The target, a putative transcriptional regulator from the Terrabacteria group: MRELFHPTAEQMCLSTVLNALGDPTRLQIIKNLAHQEETTCACCNIDLTKSALSHHFKVLRESGIINVRIEGKQRFMSIRYDELDARFPGLLESVIRSI

The starting binder, a nanobody (VHH) of 124 residues: EVQLVESGGGVVQPGRSLRLSCAASGFTFMFRAMHWVRQAPGKGLEWIGYIDGKGDTNYNPSLKSLVTISRDDSTNTLYLQMNSLRAEDTAIYYCAKGEGGRRISTDPDDFAYWGKGTLVTVSS

Backbone model:
Amino acid sequence: MRELFHPTAEQMCLSTVLNALGDPTRLQIIKNLAHQEETTCACCNIDLTKSALSHHFKVLRESGIINVRIEGKQRFMSIRYDELDARFPGLLESVIRSI
Amino acid sequence: EVQLVESGGGVVQPGRSLRLSCAASGFTFMFRAMHWVRQAPGKGLEWIGYIDGKGDTNYNPSLKSLVTISRDDSTNTLYLQMNSLRAEDTAIYYCAKGEGGRRISTDPDDFAYWGKGTLVTVSS
């Protein structure tokens, strides 16, 4: 009931992943999450409403790029490094180095 | 496939320093938090510390003054510098990594990937 949809690694599609990364706001979210494990601090330098941010998080989550875990009132976010490295070798590294 | 290979262990005299290395492959090393853990003869696992992908470190308070963890993302190598070694520092030293998408844990039972370890013997 508190579980959000996250595709399995086999359900990830390259075009969907690339589309999710093709937005300046979502790239900033990825930049905020990069080089760390799980965190609640995804929104630095992003001036948007809660509903607009929620949309961006949903796009990233449903593409398979991020995991969102809800614990109480907090949302813990992380990049799915291991699964992305397995499915799309080198993709995430190239993107993050270019942001 | 994730691989972690420790090296640099051996016999060293008390009071000396030693640097251990961990060669990492099979994942994007620069993003991930990496841990050092040791196990002295007849003892349980003792977490030493971590370094995250940003280079920030966190140490077991009991070992903080004796160790420094560093990383070289260009060579995918994790380091453990140990100073002023004592006989009680004799142990097998492991590097380890947790699963992605998880909070950084300091409990070795939570680590998913381990090296085979390198033995350090502090003896005169």

The site took in a target loop running from H35 to E38, helical residues including Y81, D82, D85, E93, I96 and R97, and the strand residues R69, F76 and S78. It offered many acidic side chains alongside some aromatic and aliphatic ones, and the nanobody met it with its three binding loops, CDR1, CDR2 and CDR3. Residues are numbered sequentially along each chain, without an antibody numbering scheme. All structures and outcomes here were computed predictions, and none was tested by experiment.

Each variant was built on the best design so far and compared with it. That design, called the reference, was initially the starting nanobody.

The first replacement was F31N in CDR1, where the phenylalanine lay against the target's H35, Y81, L92, E93 and I96. Its predicted effect on binding was unfavorable. Of those partners the asparagine kept only H35 and Y81, and the binder's G53 and K54 lost their backbone hydrogen bonds to target H35. A small polar amide probably could not cover the nonpolar surface that the ring had buried. F31 stayed.

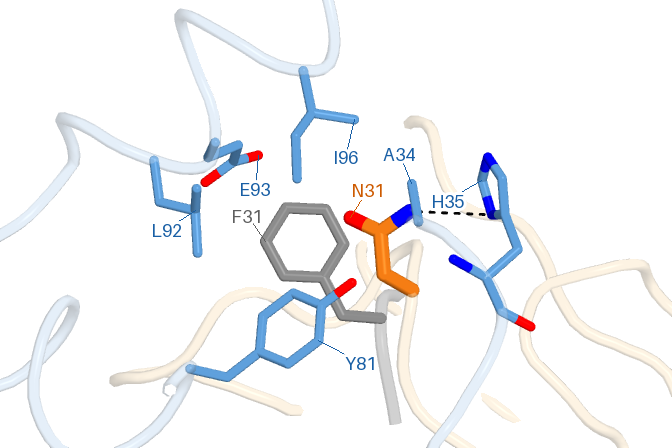
F31N, with the old side chain in gray, the new one in orange, and target residues A34, H35, Y81, L92, E93 and I96 in blue. These views use one predicted model apiece and draw its polar contacts as dashes; the discussion ignores those that don't recur across predictions.

In CDR3, G101Y put a tyrosine in place of a glycine that only grazed the target's E38, N67, S78 and I79. This variant was expected to bind far more weakly than the reference. It could not be placed reliably on the target, so there were no new contacts to interpret. The ring may have lacked room, or the loop may have needed a backbone shape that glycine adopts easily.

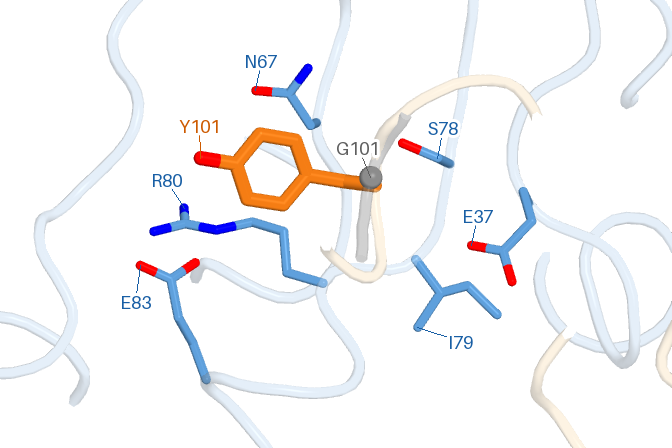
G101Y, shown with target residues E37, N67, S78, I79, R80 and E83.

T28K changed a CDR1 threonine that hydrogen-bonded to target D85 through both backbone and side chain, and rested against target E93. Computed affinity turned out lower, and the modelled binding position was uncertain. A lysine near acidic residues looks attractive on charge alone, but its long, flexible chain probably could not reproduce the close hydrogen bond of a hydroxyl group.

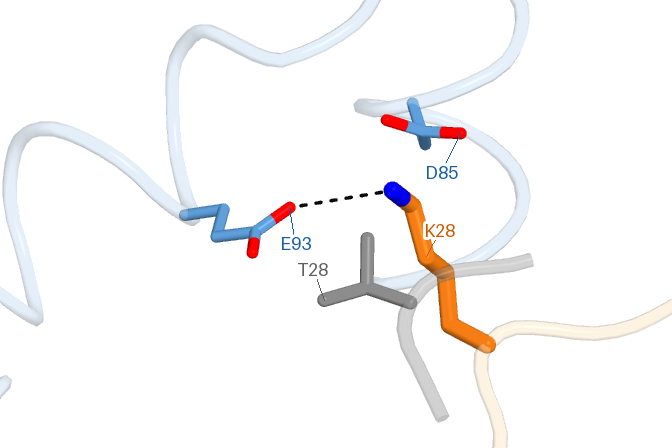
T28K, shown with target residues D85 and E93.

Nearby, M30H replaced a methionine that lay against the target's H35, E93 and R97 and made a backbone hydrogen bond to H35. With histidine installed, the nanobody was predicted to be an inferior binder. The contacts with H35 survived, while those with E93 and R97 disappeared. Methionine's flexible chain seemed better able to reach along the target helix than a compact, rigid ring.

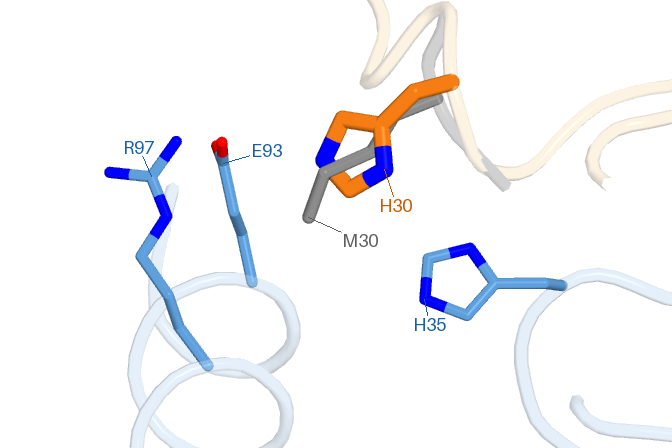
M30H, shown with target residues H35, E93 and R97.

The next variant combined K54Q in CDR2 with R103W in CDR3. The lysine had contacted the target's H35 and Q36, sharing a backbone hydrogen bond with H35, while the arginine had only brushed target E38. Predicted affinity showed a steep decline from the reference, and no dependable bound arrangement emerged. Tryptophan's bulk was one possible cause, but the effects of the two replacements could not be separated.

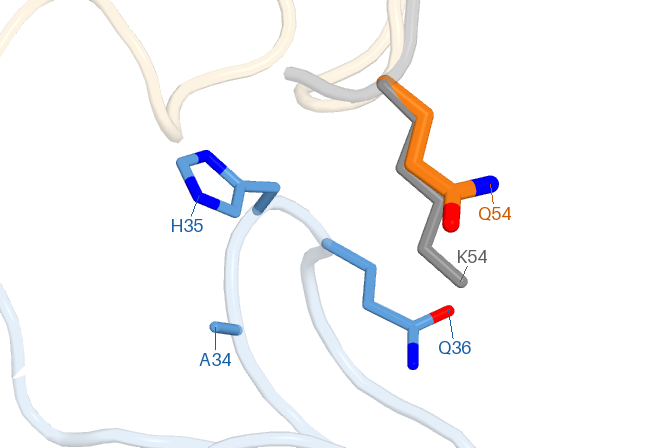
K54Q, with the variant laid onto the earlier design's pose beside target residues A34, H35 and Q36.

R32Y and R102K were also made together. In CDR1, R32 had formed salt bridges with the target's E37 and D82 and leaned on its Y81. In CDR3, the backbone of R102 had hydrogen-bonded to that of target E38. With both replacements present, the binder's modelled hold loosened. Y32 made only a hydrogen bond to D82, K102 formed a salt bridge with that same aspartate, and the binder's E99 brought its own negative charge close to it. Losing the bridge to E37 and adding repulsion could both have contributed. The starting design remained the reference.

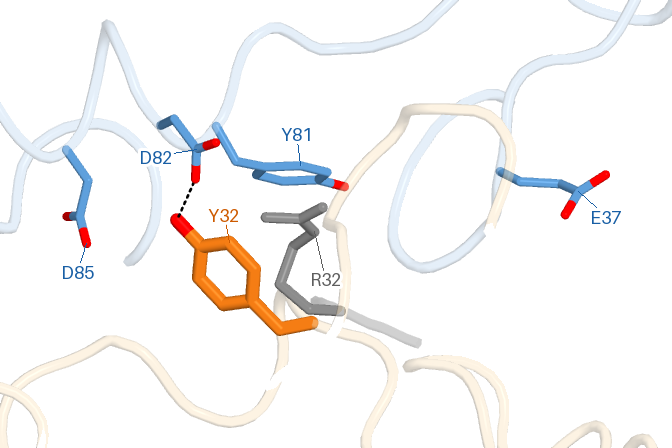
R32Y, shown with target residues E37, Y81, D82 and D85.

G98Q added a side chain at a CDR3 position that had no lasting contact with the target. The computed effect on binding was favorable. The glutamine made only glancing contact with target E37, too little to explain the gain. It may have steadied the loop, since glycine allows more backbone freedom than any other residue. G98Q was carried forward in the new reference.

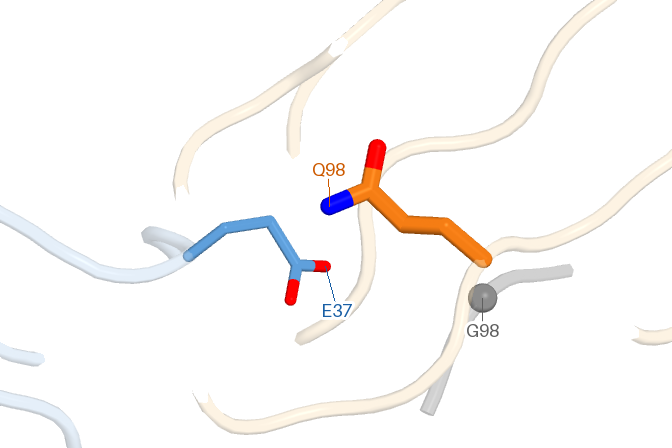
G98Q, shown with target residue E37.

Q98N then shortened that glutamine, with its light touch on target E37, by one methylene group. The variant was predicted to show weaker binding than the reference. The asparagine made no consistent target contact, and the rest of CDR3 shifted its contacts. Binder R102 lost its backbone bond to target E38, while binder R103 left target F76 and approached the positive charge of target R69. Side-chain length at 98 apparently influenced how the loop sat, and Q98 was retained.

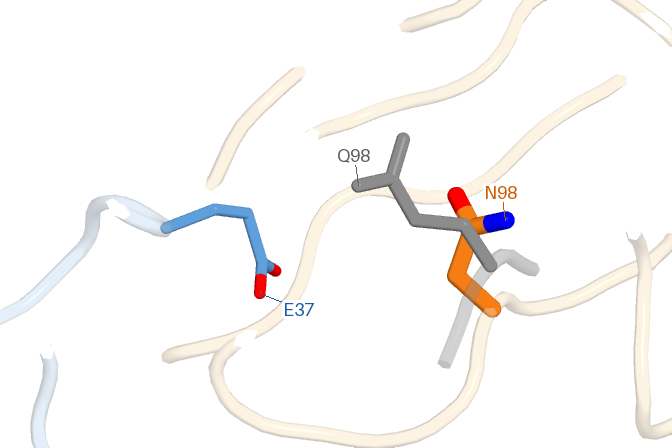
Q98N, shown with target residue E37.

Back in CDR1, T28N exchanged the threonine that bonded to target D85 and touched target E93 for an asparagine. Modelled affinity came out much lower. N28 hardly reached either residue, and the binder's M30 and F31 lost contact with target H35 and L92, respectively. An amide can form hydrogen bonds too, but its donor sits farther from the backbone than threonine's hydroxyl, which probably spoiled the fit to D85.

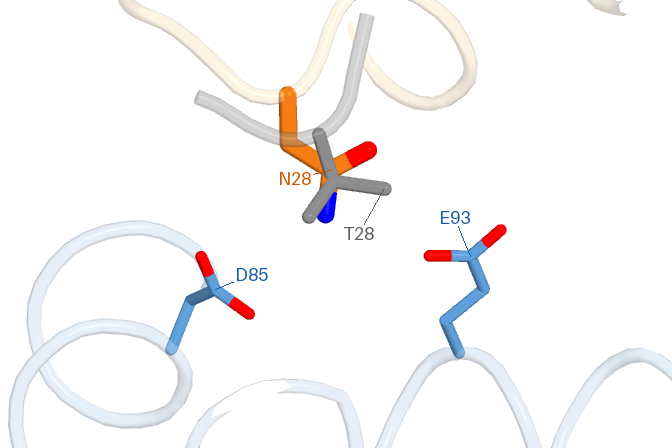
T28N, shown with target residues D85 and E93.

G100D altered a CDR3 glycine that, in this reference, just skimmed the target's E37 and D82. With aspartate in place, the design was expected to be a far poorer binder. Its position on the target could not be assigned with confidence. Repulsion was a plausible reason, since the replacement put a carboxylate beside acidic target residues, although the loss of glycine's flexibility could also have mattered.

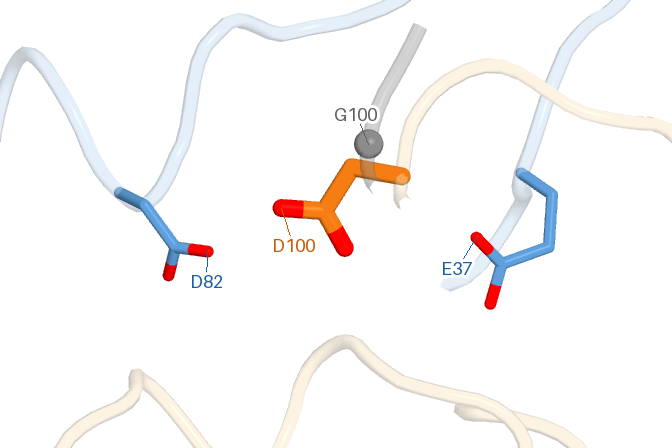
G100D, shown with target residues E37 and D82.

R32K kept the positive charge of the CDR1 arginine that bridged target E37 and D82 and lay against target Y81. The affinity prediction fell well below that of the reference. Lysine held only the salt bridge to D82, and the binder's T28 was drawn toward D82 as well, losing its side-chain bond to target D85. Arginine's broad, flat guanidinium group can engage separate carboxylates at once, a job that lysine's single amino group seemed unable to do here.

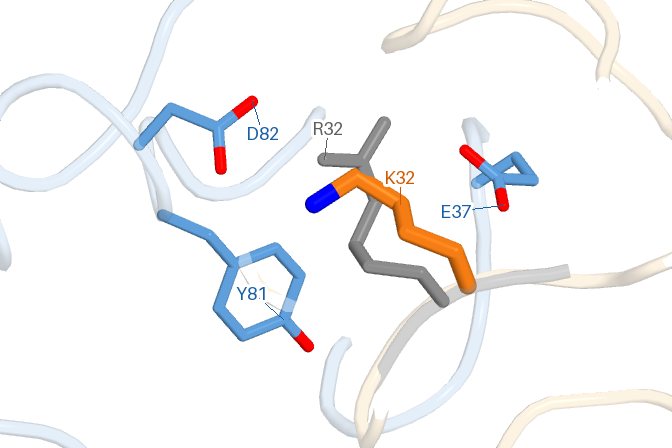
R32K, shown with target residues E37, Y81 and D82.

T28H placed an imidazole ring where the binder's threonine had hydrogen-bonded to target D85 and met target E93. With histidine there, the binder's hold was predicted to loosen greatly, and the complex had no trustworthy arrangement. Taken with lysine and asparagine, this suggested that the ability to donate a hydrogen bond was not enough at 28, and that size and geometry mattered too.

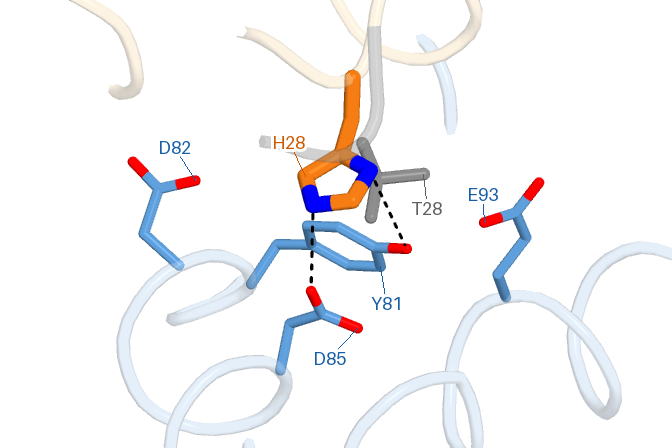
T28H, shown with target residues Y81, D82, D85 and E93.

F31R returned to the CDR1 phenylalanine seated among the target's H35, Y81, L92, E93 and I96. Its effect on binding was computed to be unfavorable. The arginine touched only target A34 and H35 and formed no salt bridge with E93. The neighboring binder residue M30 traded its contacts with target H35 and E93 for I96. As with asparagine, a polar side chain appeared to be a poor substitute for the ring in this largely nonpolar patch. The reference still carried G98Q alone.

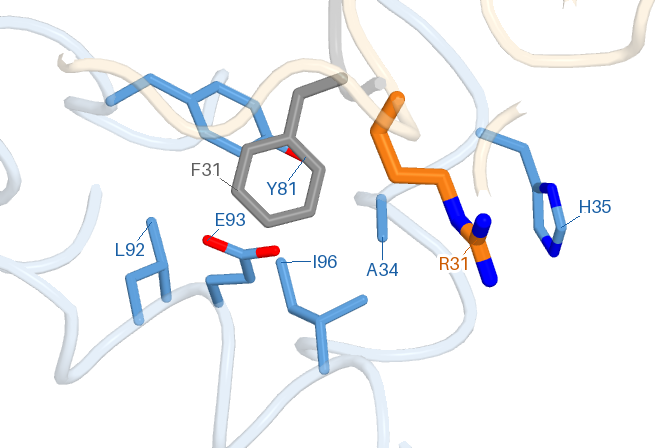
F31R, shown with target residues A34, H35, Y81, L92, E93 and I96.

Another variant paired T28S in CDR1 with K54Q in CDR2. The threonine had bonded to target D85 and touched target E93, and the lysine had rested on target H35 and Q36. This variant was expected to bind more strongly than the reference. S28 preserved the backbone and side-chain hydrogen bonds to D85 while giving up E93. Q54 stayed against H35, and the binder's G53 gained a backbone hydrogen bond to that histidine, although some contacts were lost elsewhere in CDR1 and CDR3.

Serine shares threonine's short reach to a hydroxyl, which probably explained why it kept the bonds to D85. Neither replacement was tried alone, so neither could be credited with the gain, and K54Q had also been part of the much poorer pairing with R103W. Both T28S and K54Q joined G98Q in the reference.

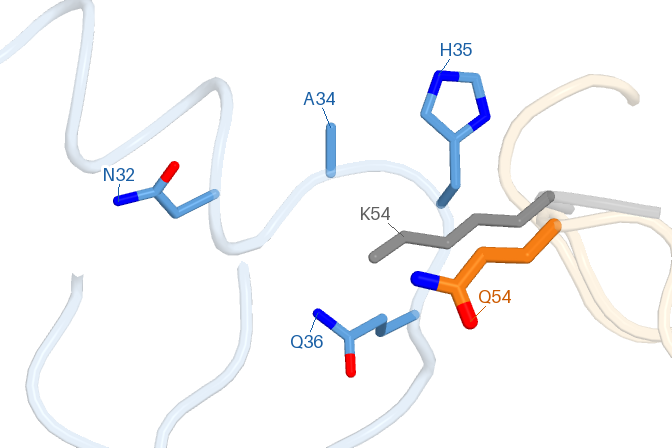
K54Q, shown with target residues N32, A34, H35 and Q36.

A33R enlarged a CDR1 alanine that sat against target E37 and hydrogen-bonded to it through the backbone. Predicted affinity turned out far lower. The arginine kept those contacts but added no salt bridge. Meanwhile the binder's R103 lost its backbone bond to target E38 and its contact with target F76, and binder I104 came away from E37. The long side chain may have crowded CDR3 off its part of the site, and the alanine was kept.

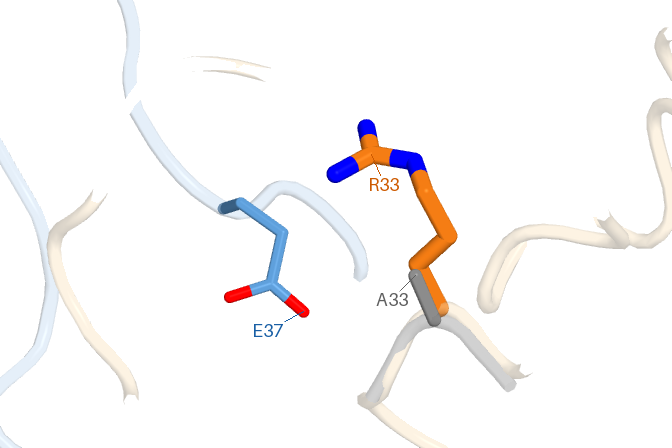
A33R, shown with target residue E37.

E99K reversed the charge of a CDR3 glutamate at the fringe of the target's E37 and D82. With lysine installed, the nanobody was modelled as a superior binder. K99 remained in only marginal contact with the same residues and formed no salt bridge. Elsewhere, binder S28 gained contact with target Y81 and binder F31 with target A34, while binder M30 lost its backbone bond to target H35. Charges act beyond direct contact, so exchanging repulsion for attraction near this acidic surface was the likely benefit. K99 became part of the reference.

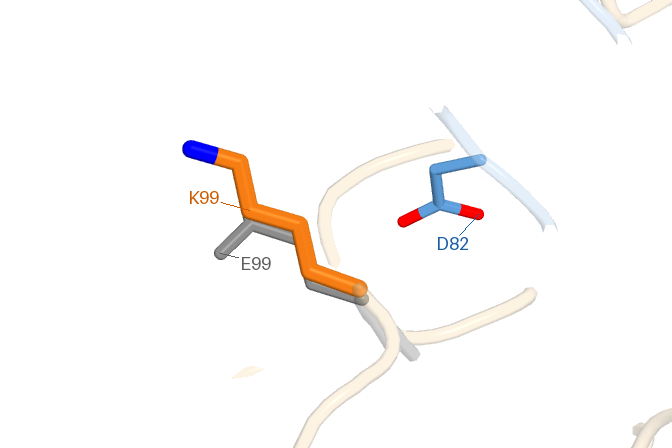
E99K, shown with target residue D82.

R32K was then tried on this updated reference, in which the binder's arginine still paired with target E37 and D82 and lay against target Y81. Computed affinity dropped sharply, and this time the variant had no reliable placement on the target. The added positive charge at binder position 99 evidently did not compensate, which supported the inference that arginine's shape mattered as well as its charge. R32 was retained.

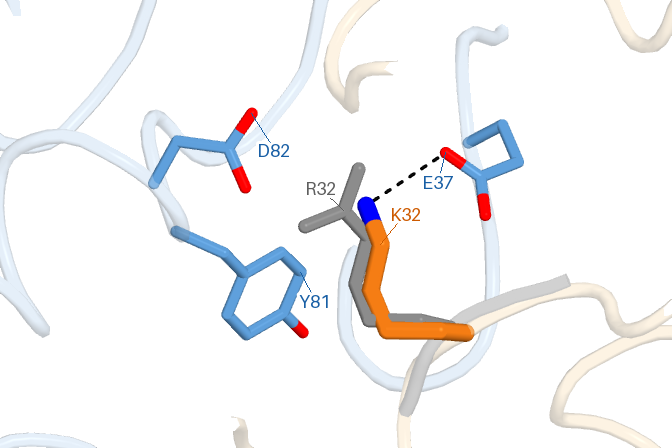
R32K, shown with target residues E37, Y81 and D82.

The best design overall carried T28S, K54Q, G98Q and E99K. It was predicted to bind far better than the starting nanobody, and its interface was modelled with confidence.

Its sequence: EVQLVESGGGVVQPGRSLRLSCAASGFSFMFRAMHWVRQAPGKGLEWIGYIDGQGDTNYNPSLKSLVTISRDDSTNTLYLQMNSLRAEDTAIYYCAKQKGGRRISTDPDDFAYWGKGTLVTVSS

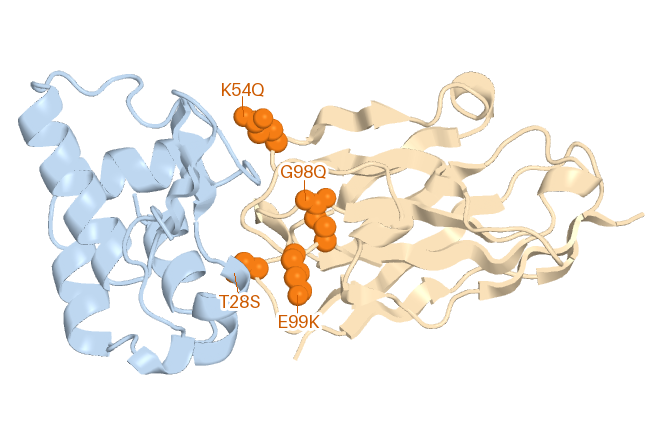
The whole final complex, with the target in pale blue, the binder in pale orange, and the side chains that differ from the start as orange spheres.

Taken together, the predictions favored a binder anchored by CDR1. Position 28 called for a small hydroxyl side chain, serine or threonine, to bond with target D85. Methionine suited position 30, reaching target E93 and R97, and phenylalanine suited 31, among target H35, Y81 and I96. Arginine at 32 spanned target E37 and D82, and a small alanine at 33 sat against E37. In support, the binder's G53 and Q54 met target H35, its K97 and G100 engaged target D82, and its R103 and I104 covered target E38, F76 and E37. At the edge of the interface, the predictions preferred glutamine at binder position 98 and lysine over glutamate at 99.

They disfavored larger side chains at binder positions 28 and 33, histidine at 30, polar residues at 31, lysine at 32, and aspartate or tyrosine in place of the glycines at 100 and 101, respectively. Although the site was acidic, adding positive charge was favored only where it replaced a nearby negative one, and was disfavored where it displaced a residue that already fitted closely.